Antibody Fv variants against a secreted salivary gland peptide

A leucine on one of the target's helices, touched by both chains of the starting antibody, marks a site where hydrophobic side chains lie among glutamates. The target is a secreted salivary gland peptide from Protostomia.

Target sequence: MVDSSSDVFSLLKKICSLQEERAYTYRLFEEGHKIYLSTAPNYDFPTFRELVREVTQEFKRISEGMMDIERRLRLNYNSGHLADYVRALQEEEKVKLELTAKLQLAKQDLLDNPEEYKNQADVASMKARLNEVVERINDNLMELKYEMNGM

Starting Fv: VH: EVQLVQSGAEVKKPGSSVKVSCKASGGILPHFIISWVRQAPGQGLEWMGGIIGSNGTTNYAQKFQGRVTITADESTSTAYMELSSLRSEDTAVYYCARRMIYPVSDRKDSASWGQGTLVTVSS VL: NFMLTQPHSVSESPGKTVTISCTRSSGIDGIIVFYWYQQRPGSAPTTVIYRASIRPSGVPDRFSGSIDSSSNSASLTISGLKTEDEADYYCQSGDYMSPFAVFGGGTKLTVL

Predicted structure:
Amino acid sequence: MVDSSSDVFSLLKKICSLQEERAYTYRLFEEGHKIYLSTAPNYDFPTFRELVREVTQEFKRISEGMMDIERRLRLNYNSGHLADYVRALQEEEKVKLELTAKLQLAKQDLLDNPEEYKNQADVASMKARLNEVVERINDNLMELKYEMNGM
Amino acid sequence: EVQLVQSGAEVKKPGSSVKVSCKASGGILPHFIISWVRQAPGQGLEWMGGIIGSNGTTNYAQKFQGRVTITADESTSTAYMELSSLRSEDTAVYYCARRMIYPVSDRKDSASWGQGTLVTVSS
Amino acid sequence: NFMLTQPHSVSESPGKTVTISCTRSSGIDGIIVFYWYQQRPGSAPTTVIYRASIRPSGVPDRFSGSIDSSSNSASLTISGLKTEDEADYYCQSGDYMSPFAVFGGGTKLTVL
Repeated sequence: MVDSSSDVFSLLKKICSLQEERAYTYRLFEEGHKIYLSTAPNYDFPTFRELVREVTQEFKRISEGMMDIERRLRLNYNSGHLADYVRALQEEEKVKLELTAKLQLAKQDLLDNPEEYKNQADVASMKARLNEVVERINDNLMELKYEMNGM
Repeated sequence: EVQLVQSGAEVKKPGSSVKVSCKASGGILPHFIISWVRQAPGQGLEWMGGIIGSNGTTNYAQKFQGRVTITADESTSTAYMELSSLRSEDTAVYYCARRMIYPVSDRKDSASWGQGTLVTVSS
Repeated sequence: NFMLTQPHSVSESPGKTVTISCTRSSGIDGIIVFYWYQQRPGSAPTTVIYRASIRPSGVPDRFSGSIDSSSNSASLTISGLKTEDEADYYCQSGDYMSPFAVFGGGTKLTVL
């Protein structure tokens, strides 16, 4: 007899593992961007472009893994409410990546033209928006972990 | 697959210099670190220094500072390690190793070692 | 500058699990990177774990790595030990995006 509850718990553990890999990838991306900015005014863009390529491949791998888990929860284990948590997580992570890229551009604009007041405001605005998304992601993950504990 | 192929064994006299080459079939630049590591008979691995292929940034272990020079030639995909003022205690197997600057993926070619080059320093 | 401390030797029976520790003497602001290498007698080292937990293609699933950033340490765990796992194991750490590196002193694994 197949223990479907054990299988679902294993999928939820995999979600947590994939999310940890995503957080680590963001740490590498953010630190690499700081190093890139430190090469001003002769920016080492070729090196940074390769980092972007590598993190994009890793983000794609993680996202595809999440989508596979969402599909399995919904179709194979009749766990649509858990699949909905995964879907919501993926939507917020898409917004997070978009805001991360915008913040990187704003930080470079500020470094290039520090006297322009708009550039300081743009960085602050993007940081605030990014923090709000991260808070929603953390709330979603807390709800998912609560569901795991009730298993 | 990436292979790191090193130059052949050398016998040197004290006071001379040695230059070991390390050719990478998948290229060493721009986004790799080439490290040089030696192992004296019966001893552990000892890091000597490394170079970032894309910008030539080097770092050397303090023990070898002033005696070691590491370079890379992007056009030939070859890194070099030169150790000067050789002594008998420099007798060791010298390895090159390649790793990604960004350890983001688990690609096989991101963490590979050369076969080693024996350098014997003997009067 | 920092040091990496590994146990000098570990031993365990075939089929059992062993964990080899690697402790960095100081932390840094930023990313700490760990690598694990296996070296059999007479051979060049090979990579068994990089980025603390990622196995290169061809490395058996029974090899795993973990990192404890609060203690500046990494662990290599080998389950289902086989006699072929008898080797020297080295950890390496360094700073992210830097050619700087430090190697641990190595751990001799004996499979009894």

All structures and binding outcomes here are computed, and none comes from an experiment. Numbering runs sequentially along each chain, without an antibody scheme.

That leucine, target Leu28, initially meets heavy-chain Val104 and light-chain Ile31 and Tyr96. The light chain covers the target helix from Tyr24 to Ile35, while the heavy chain mostly faces the helix from Thr47 to Glu58.

1. Heavy-chain Y102F is predicted to improve binding greatly. In CDR-H3, the tyrosine hydrogen-bonds to the backbone of target Thr47 and rests against Glu50 and Leu51. Phenylalanine gives up that bond but packs against all three and Glu54, suggesting that a ring without the hydroxyl seats better along this helix. This mutant becomes the running best.

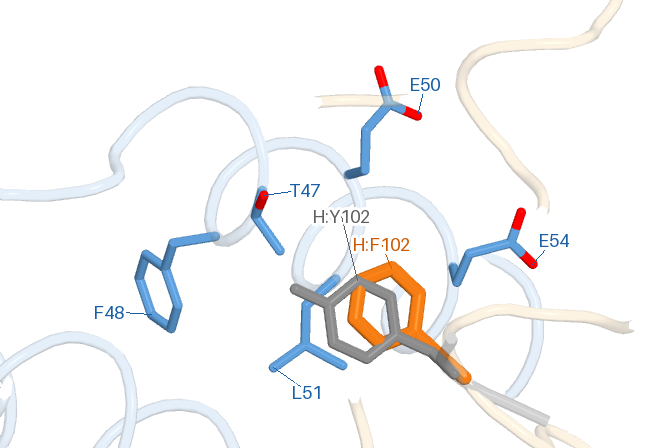
Heavy-chain Y102F, with the old side chain in gray, the new in orange, and target Thr47, Glu50, Leu51 and Glu54 in blue. These views use one predicted model apiece and draw its polar contacts as dashes; the text counts only contacts that most of the models share.

2. Heavy-chain S54I/R107D underperforms the running best by a wide margin in silico. Ser54 in CDR-H2 hydrogen-bonds to target Thr47, while Arg107 in CDR-H3, initially paired with target Glu54, has no stable partner in the running best. The mutant cannot be placed reliably, so the lost hydroxyl and an added negative charge near an acidic surface are only possible causes.

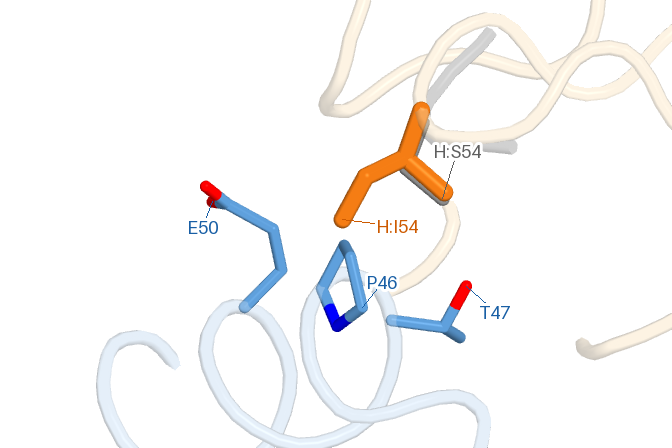
Heavy-chain S54I, overlaid on the earlier pose, with target Pro46, Thr47 and Glu50.

3. With heavy-chain S54H/V104Y, predicted affinity falls steeply. The serine bonded to target Thr47 and the CDR-H3 valine lying against target Glu58 both give way to rings. Crowding is plausible, but the new contacts are too uncertain to implicate either change.

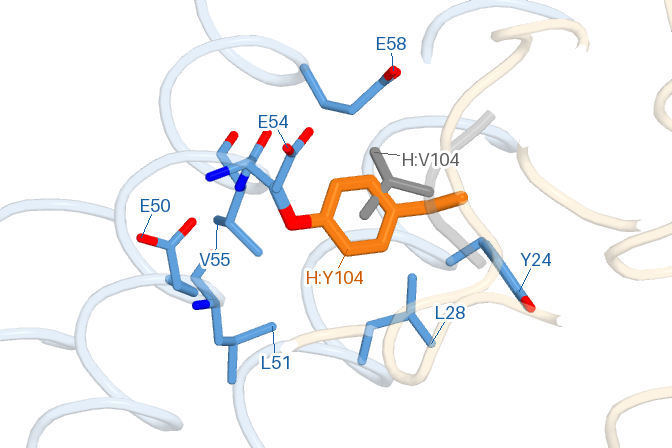
Heavy-chain V104Y among target Tyr24, Leu28, Glu54, Val55 and Glu58.

4. Heavy-chain N55Y is predicted to be very harmful. The CDR-H2 asparagine hydrogen-bonds to target Asp44 and Thr47, where a loop leads into the helix. No dependable pose emerges for tyrosine, whose long ring probably cannot reproduce the bonds of a compact amide.

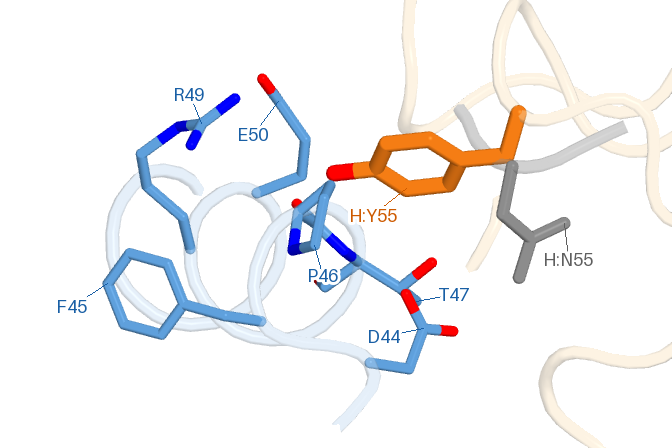
Heavy-chain N55Y, overlaid on the earlier pose, near target Asp44, Pro46 and Thr47.

5. Heavy-chain H31Y is predicted to impair binding severely. His31 in CDR-H1 hydrogen-bonds to target Glu50. The larger tyrosine may not fit so close to the helix, although the mutant's placement is too doubtful to confirm this.

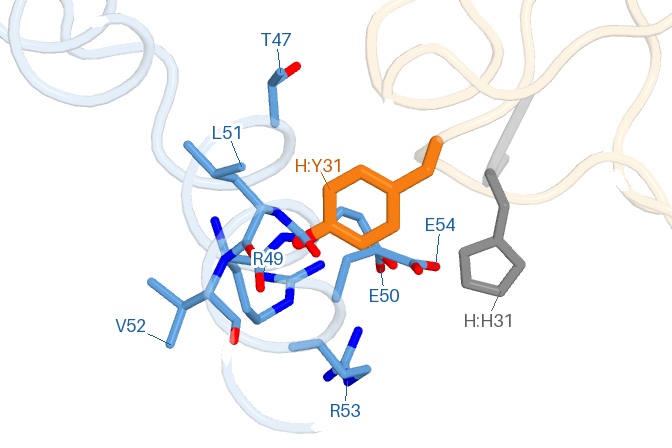
Heavy-chain H31Y, overlaid on the earlier pose, facing target Glu50, Arg53 and Glu54.

6. For heavy-chain S105D with light-chain I31L, predicted affinity is much lower. Ser105 in CDR-H3 hydrogen-bonds to target Glu58 and Arg61, and Ile31 in CDR-L1 touches target Leu28 and Glu31. Aspartate could repel Glu58, or leucine could fit less well; with paired changes and no trustworthy pose, the cause stays open.

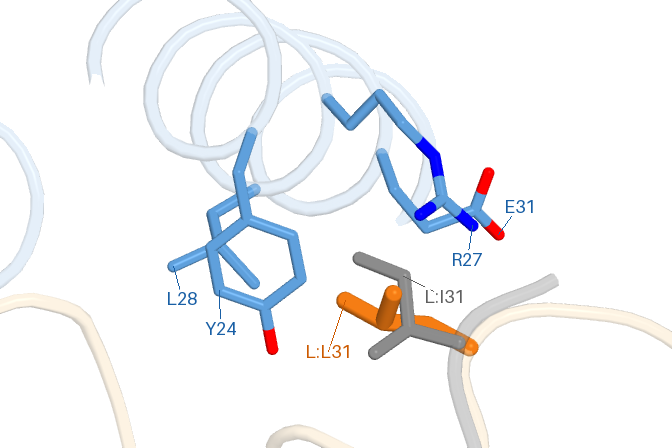
Light-chain I31L, overlaid on the earlier pose, beside target Tyr24, Arg27, Leu28 and Glu31.

7. Heavy-chain H31G/P103A underperforms in silico. Glycine loses the histidine's hydrogen bond to target Glu50. In CDR-H3, proline packs against target Leu28, whereas alanine only grazes it and Tyr24. Heavy-chain Asn55 and Val104 gain packing, apparently too little to compensate, and both changes may also loosen their loops.

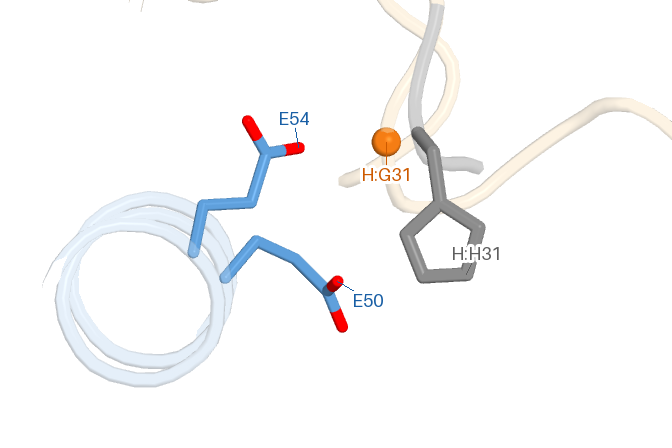
Heavy-chain H31G opposite target Glu50 and Glu54.

8. Predicted affinity rises with heavy-chain M100R/D106P. Neither CDR-H3 residue holds a steady target contact in the running best. Arginine now forms a salt bridge with target Glu54, while proline brushes Glu21, Glu58 and Arg61. Heavy-chain Val104 gains packing, though His31, Ser54 and Asn55 lose hydrogen bonds. Adding a positive charge and removing a negative one should both suit this acidic surface, so neither change takes sole credit. Both are carried forward.

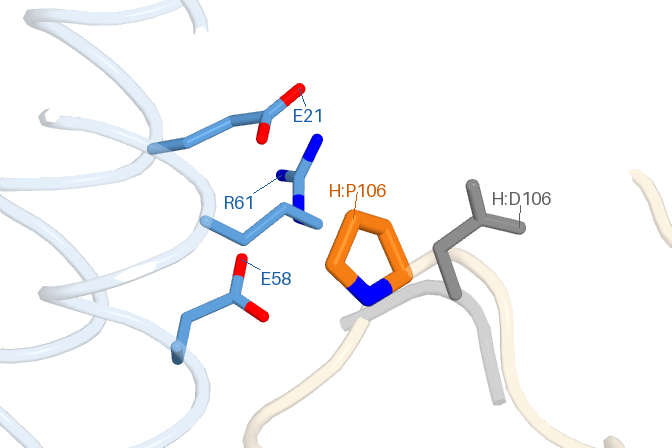
Heavy-chain D106P with target Glu21, Glu58 and Arg61.

9. Heavy-chain H31N/V104L is predicted to be helpful. Leucine keeps the valine's contacts with target Leu28, Glu54 and Val55 and trades Glu58 for Thr25. Asparagine only skims target Glu50, where histidine packed, and Glu54. Heavy-chain Ser54 and Asn55 regain their bonds to target Thr47 and Asp44, respectively. Better filling between the helices may contribute, as may the smaller CDR-H1 residue. This mutant becomes the running best.

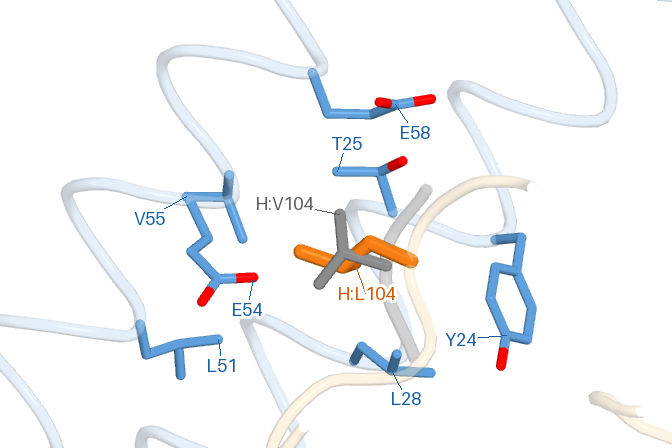
Heavy-chain V104L among target Thr25, Leu28, Glu54, Val55 and Glu58.

10. Heavy-chain N55P/F102Y is predicted to impair binding greatly. Proline loses the asparagine's bonds to target Asp44 and Thr47. Tyrosine stays against target Leu51 and Glu54 but leaves Thr47 and Glu50, and heavy-chain Ser54 and Pro103 also lose hydrogen bonds. This fits the earlier preference for phenylalanine, though the proline may share the blame.

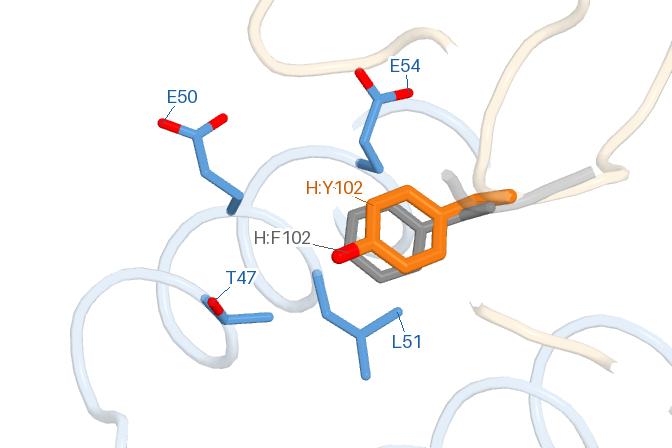
Heavy-chain F102Y beside target Thr47, Glu50, Leu51 and Glu54.

11. Predicted affinity falls sharply with heavy-chain P30R/S54I. Pro30 in CDR-H1 leans on target Glu50, and Ser54 both bonds to and packs against target Thr47. Arginine might seem suited to a nearby glutamate, yet the mutant has no reliable pose. An altered loop shape or the missing hydroxyl could be responsible.

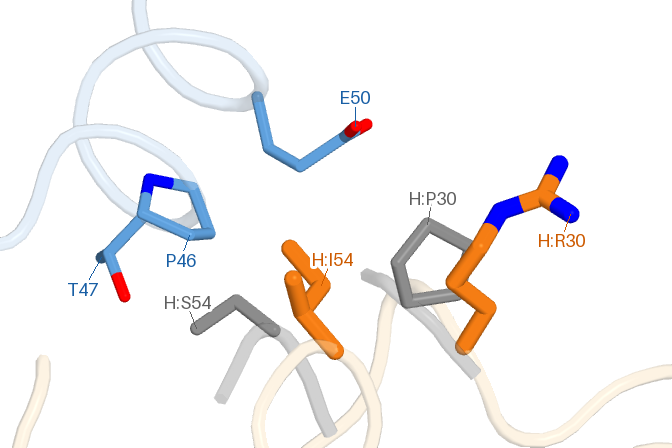
Heavy-chain P30R/S54I, overlaid on the earlier pose, with target Pro46, Thr47 and Glu50.

12. Heavy-chain P103I/L104K is predicted to be highly harmful. Pro103 touches target Leu28 and bonds through its backbone to Tyr24, while Leu104 spans the target's helices. The new contacts cannot be assigned with confidence. Lysine would probably bring a charge against target Leu28 and Val55, and losing proline may reshape the loop.

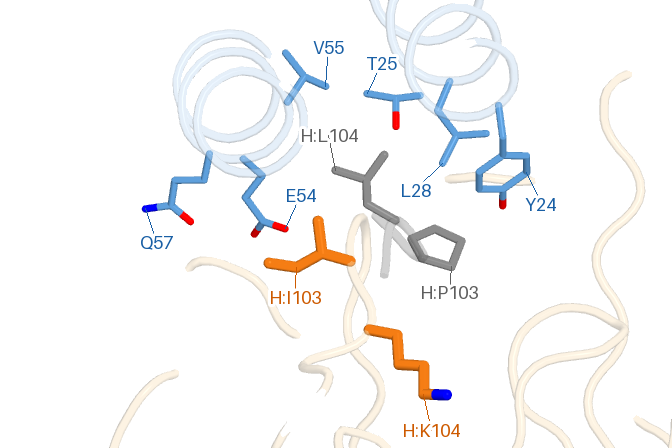
Heavy-chain P103I/L104K, overlaid on the earlier pose, near target Tyr24, Thr25, Leu28, Glu54 and Val55.

13. Heavy-chain L104V with light-chain Y96F underperforms in silico. Valine touches target Glu58 in place of Thr25. In CDR-L3, phenylalanine keeps the tyrosine's packing and adds target Gly32, but cannot hydrogen-bond to the Leu28 backbone. Heavy-chain Pro30 and Ser54 also lose contacts. Either the shorter side chain or the missing hydroxyl could explain the decline.

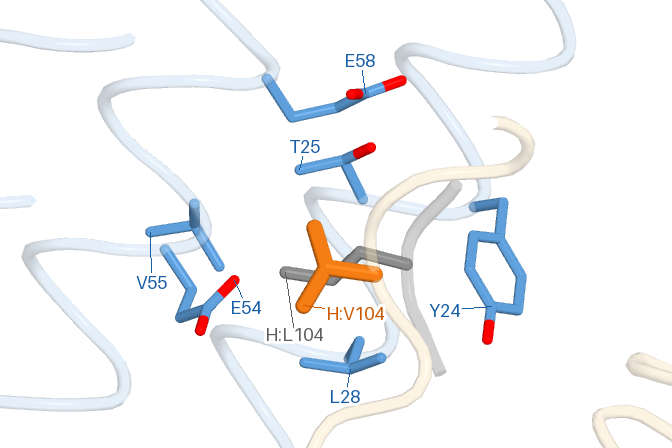
Heavy-chain L104V among target Thr25, Leu28, Glu54, Val55 and Glu58.

14. With heavy-chain S54I/F102H, predicted affinity is far lower. Isoleucine lies against target Thr47 and Glu50 without the serine's hydrogen bond. Histidine keeps target Leu51 and Glu54 but loses Thr47 and Glu50, and the bond from heavy-chain Pro103 to target Tyr24 disappears. A smaller, polar ring may cover this patch poorly, though its effect is not isolated.

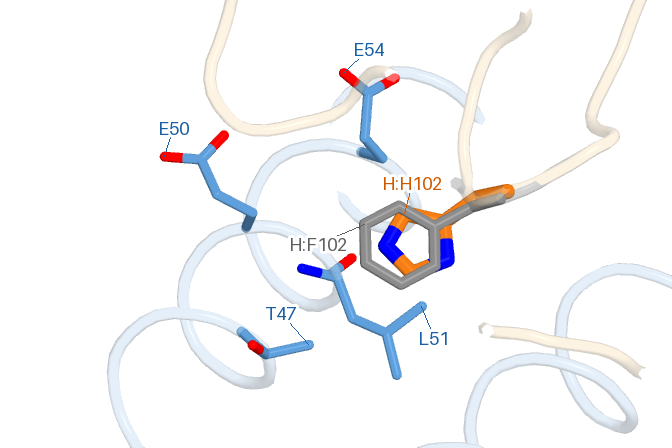
Heavy-chain F102H beside target Thr47, Glu50, Leu51 and Glu54.

15. Heavy-chain R100H/F102H underperforms heavily in silico. His100 touches target Glu54 without the arginine's salt bridge, as expected of a shorter, mostly neutral side chain. Of the phenylalanine's target contacts, His102 retains only Leu51, and CDR-H2 loses bonds to target Asp44 and Thr47. Losses of charge pairing and packing may both matter.

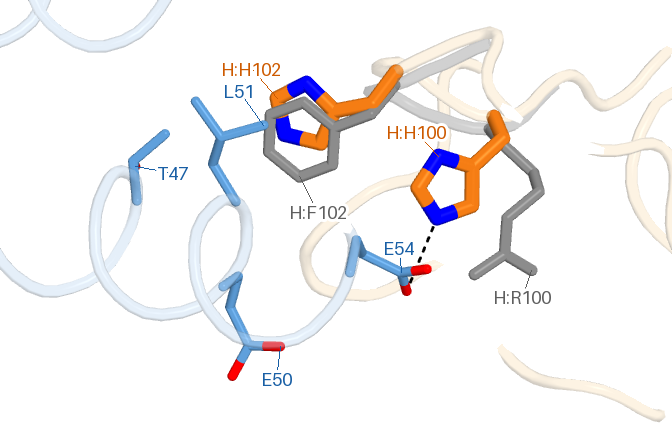
Heavy-chain R100H/F102H with target Thr47, Glu50, Leu51 and Glu54.

16. Heavy-chain P30Y/N55A is predicted to impair binding. Tyrosine rests on target Glu50 as proline does, but alanine scarcely reaches target Asp44 and Thr47. Contacts shift elsewhere, including a new bond from heavy-chain Arg107 to target Gln57. The lost asparagine bonds are a likely cause, although tyrosine may contribute.

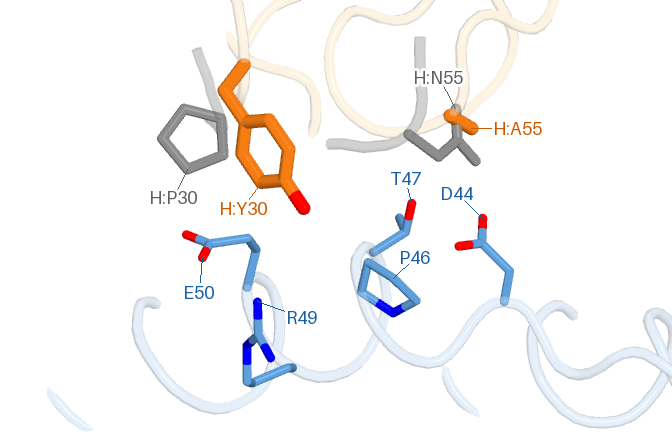
Heavy-chain P30Y/N55A near target Asp44, Thr47 and Glu50.

The best design overall is mutant 9, which carries heavy-chain H31N/M100R/Y102F/V104L/D106P and the starting light chain. Its interface is modelled with confidence, and its predicted affinity is far higher than that of the starting Fv.

Final Fv: VH: EVQLVQSGAEVKKPGSSVKVSCKASGGILPNFIISWVRQAPGQGLEWMGGIIGSNGTTNYAQKFQGRVTITADESTSTAYMELSSLRSEDTAVYYCARRRIFPLSPRKDSASWGQGTLVTVSS VL: NFMLTQPHSVSESPGKTVTISCTRSSGIDGIIVFYWYQQRPGSAPTTVIYRASIRPSGVPDRFSGSIDSSSNSASLTISGLKTEDEADYYCQSGDYMSPFAVFGGGTKLTVL

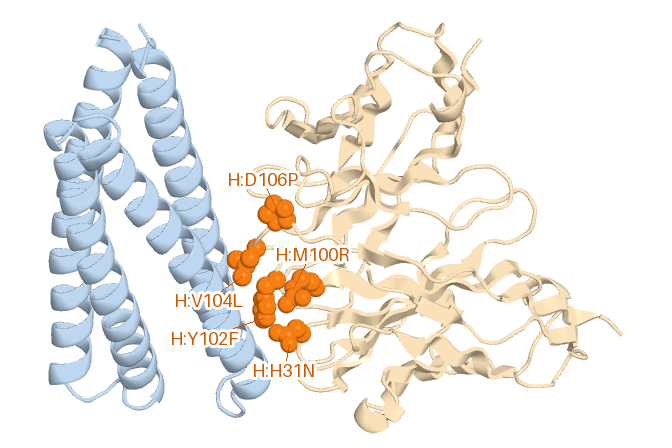
The whole final complex, with the target in pale blue, the Fv in pale orange and the side chains that differ from the start as orange spheres.

The predictions favor a hydrophobic CDR-H3 tip lying across the target's helices. The clearest preference is for phenylalanine at heavy-chain 102, against target Thr47, Glu50, Leu51 and Glu54. Paired changes also support heavy-chain Pro103 on target Leu28, heavy-chain Leu104 reaching target Thr25 and Val55, and heavy-chain Arg100 pairing with target Glu54. Heavy-chain Asn31 and Pro106 accompany predicted gains while making little contact.

Around this core, the models favor small hydrogen-bonding residues, heavy-chain Ser54 and Asn55, facing target Thr47 and Asp44. They also support keeping light-chain Tyr96, with its bond to the target Leu28 backbone, though that position is never changed alone.

They argue most directly against tyrosine at heavy-chain 31, 55 or 102. With less certainty, because the changes come in pairs, they disfavor bulk at heavy-chain 54, histidine at 100 or 102, lysine or tyrosine at 104, and new acidic CDR-H3 residues near the target's glutamates.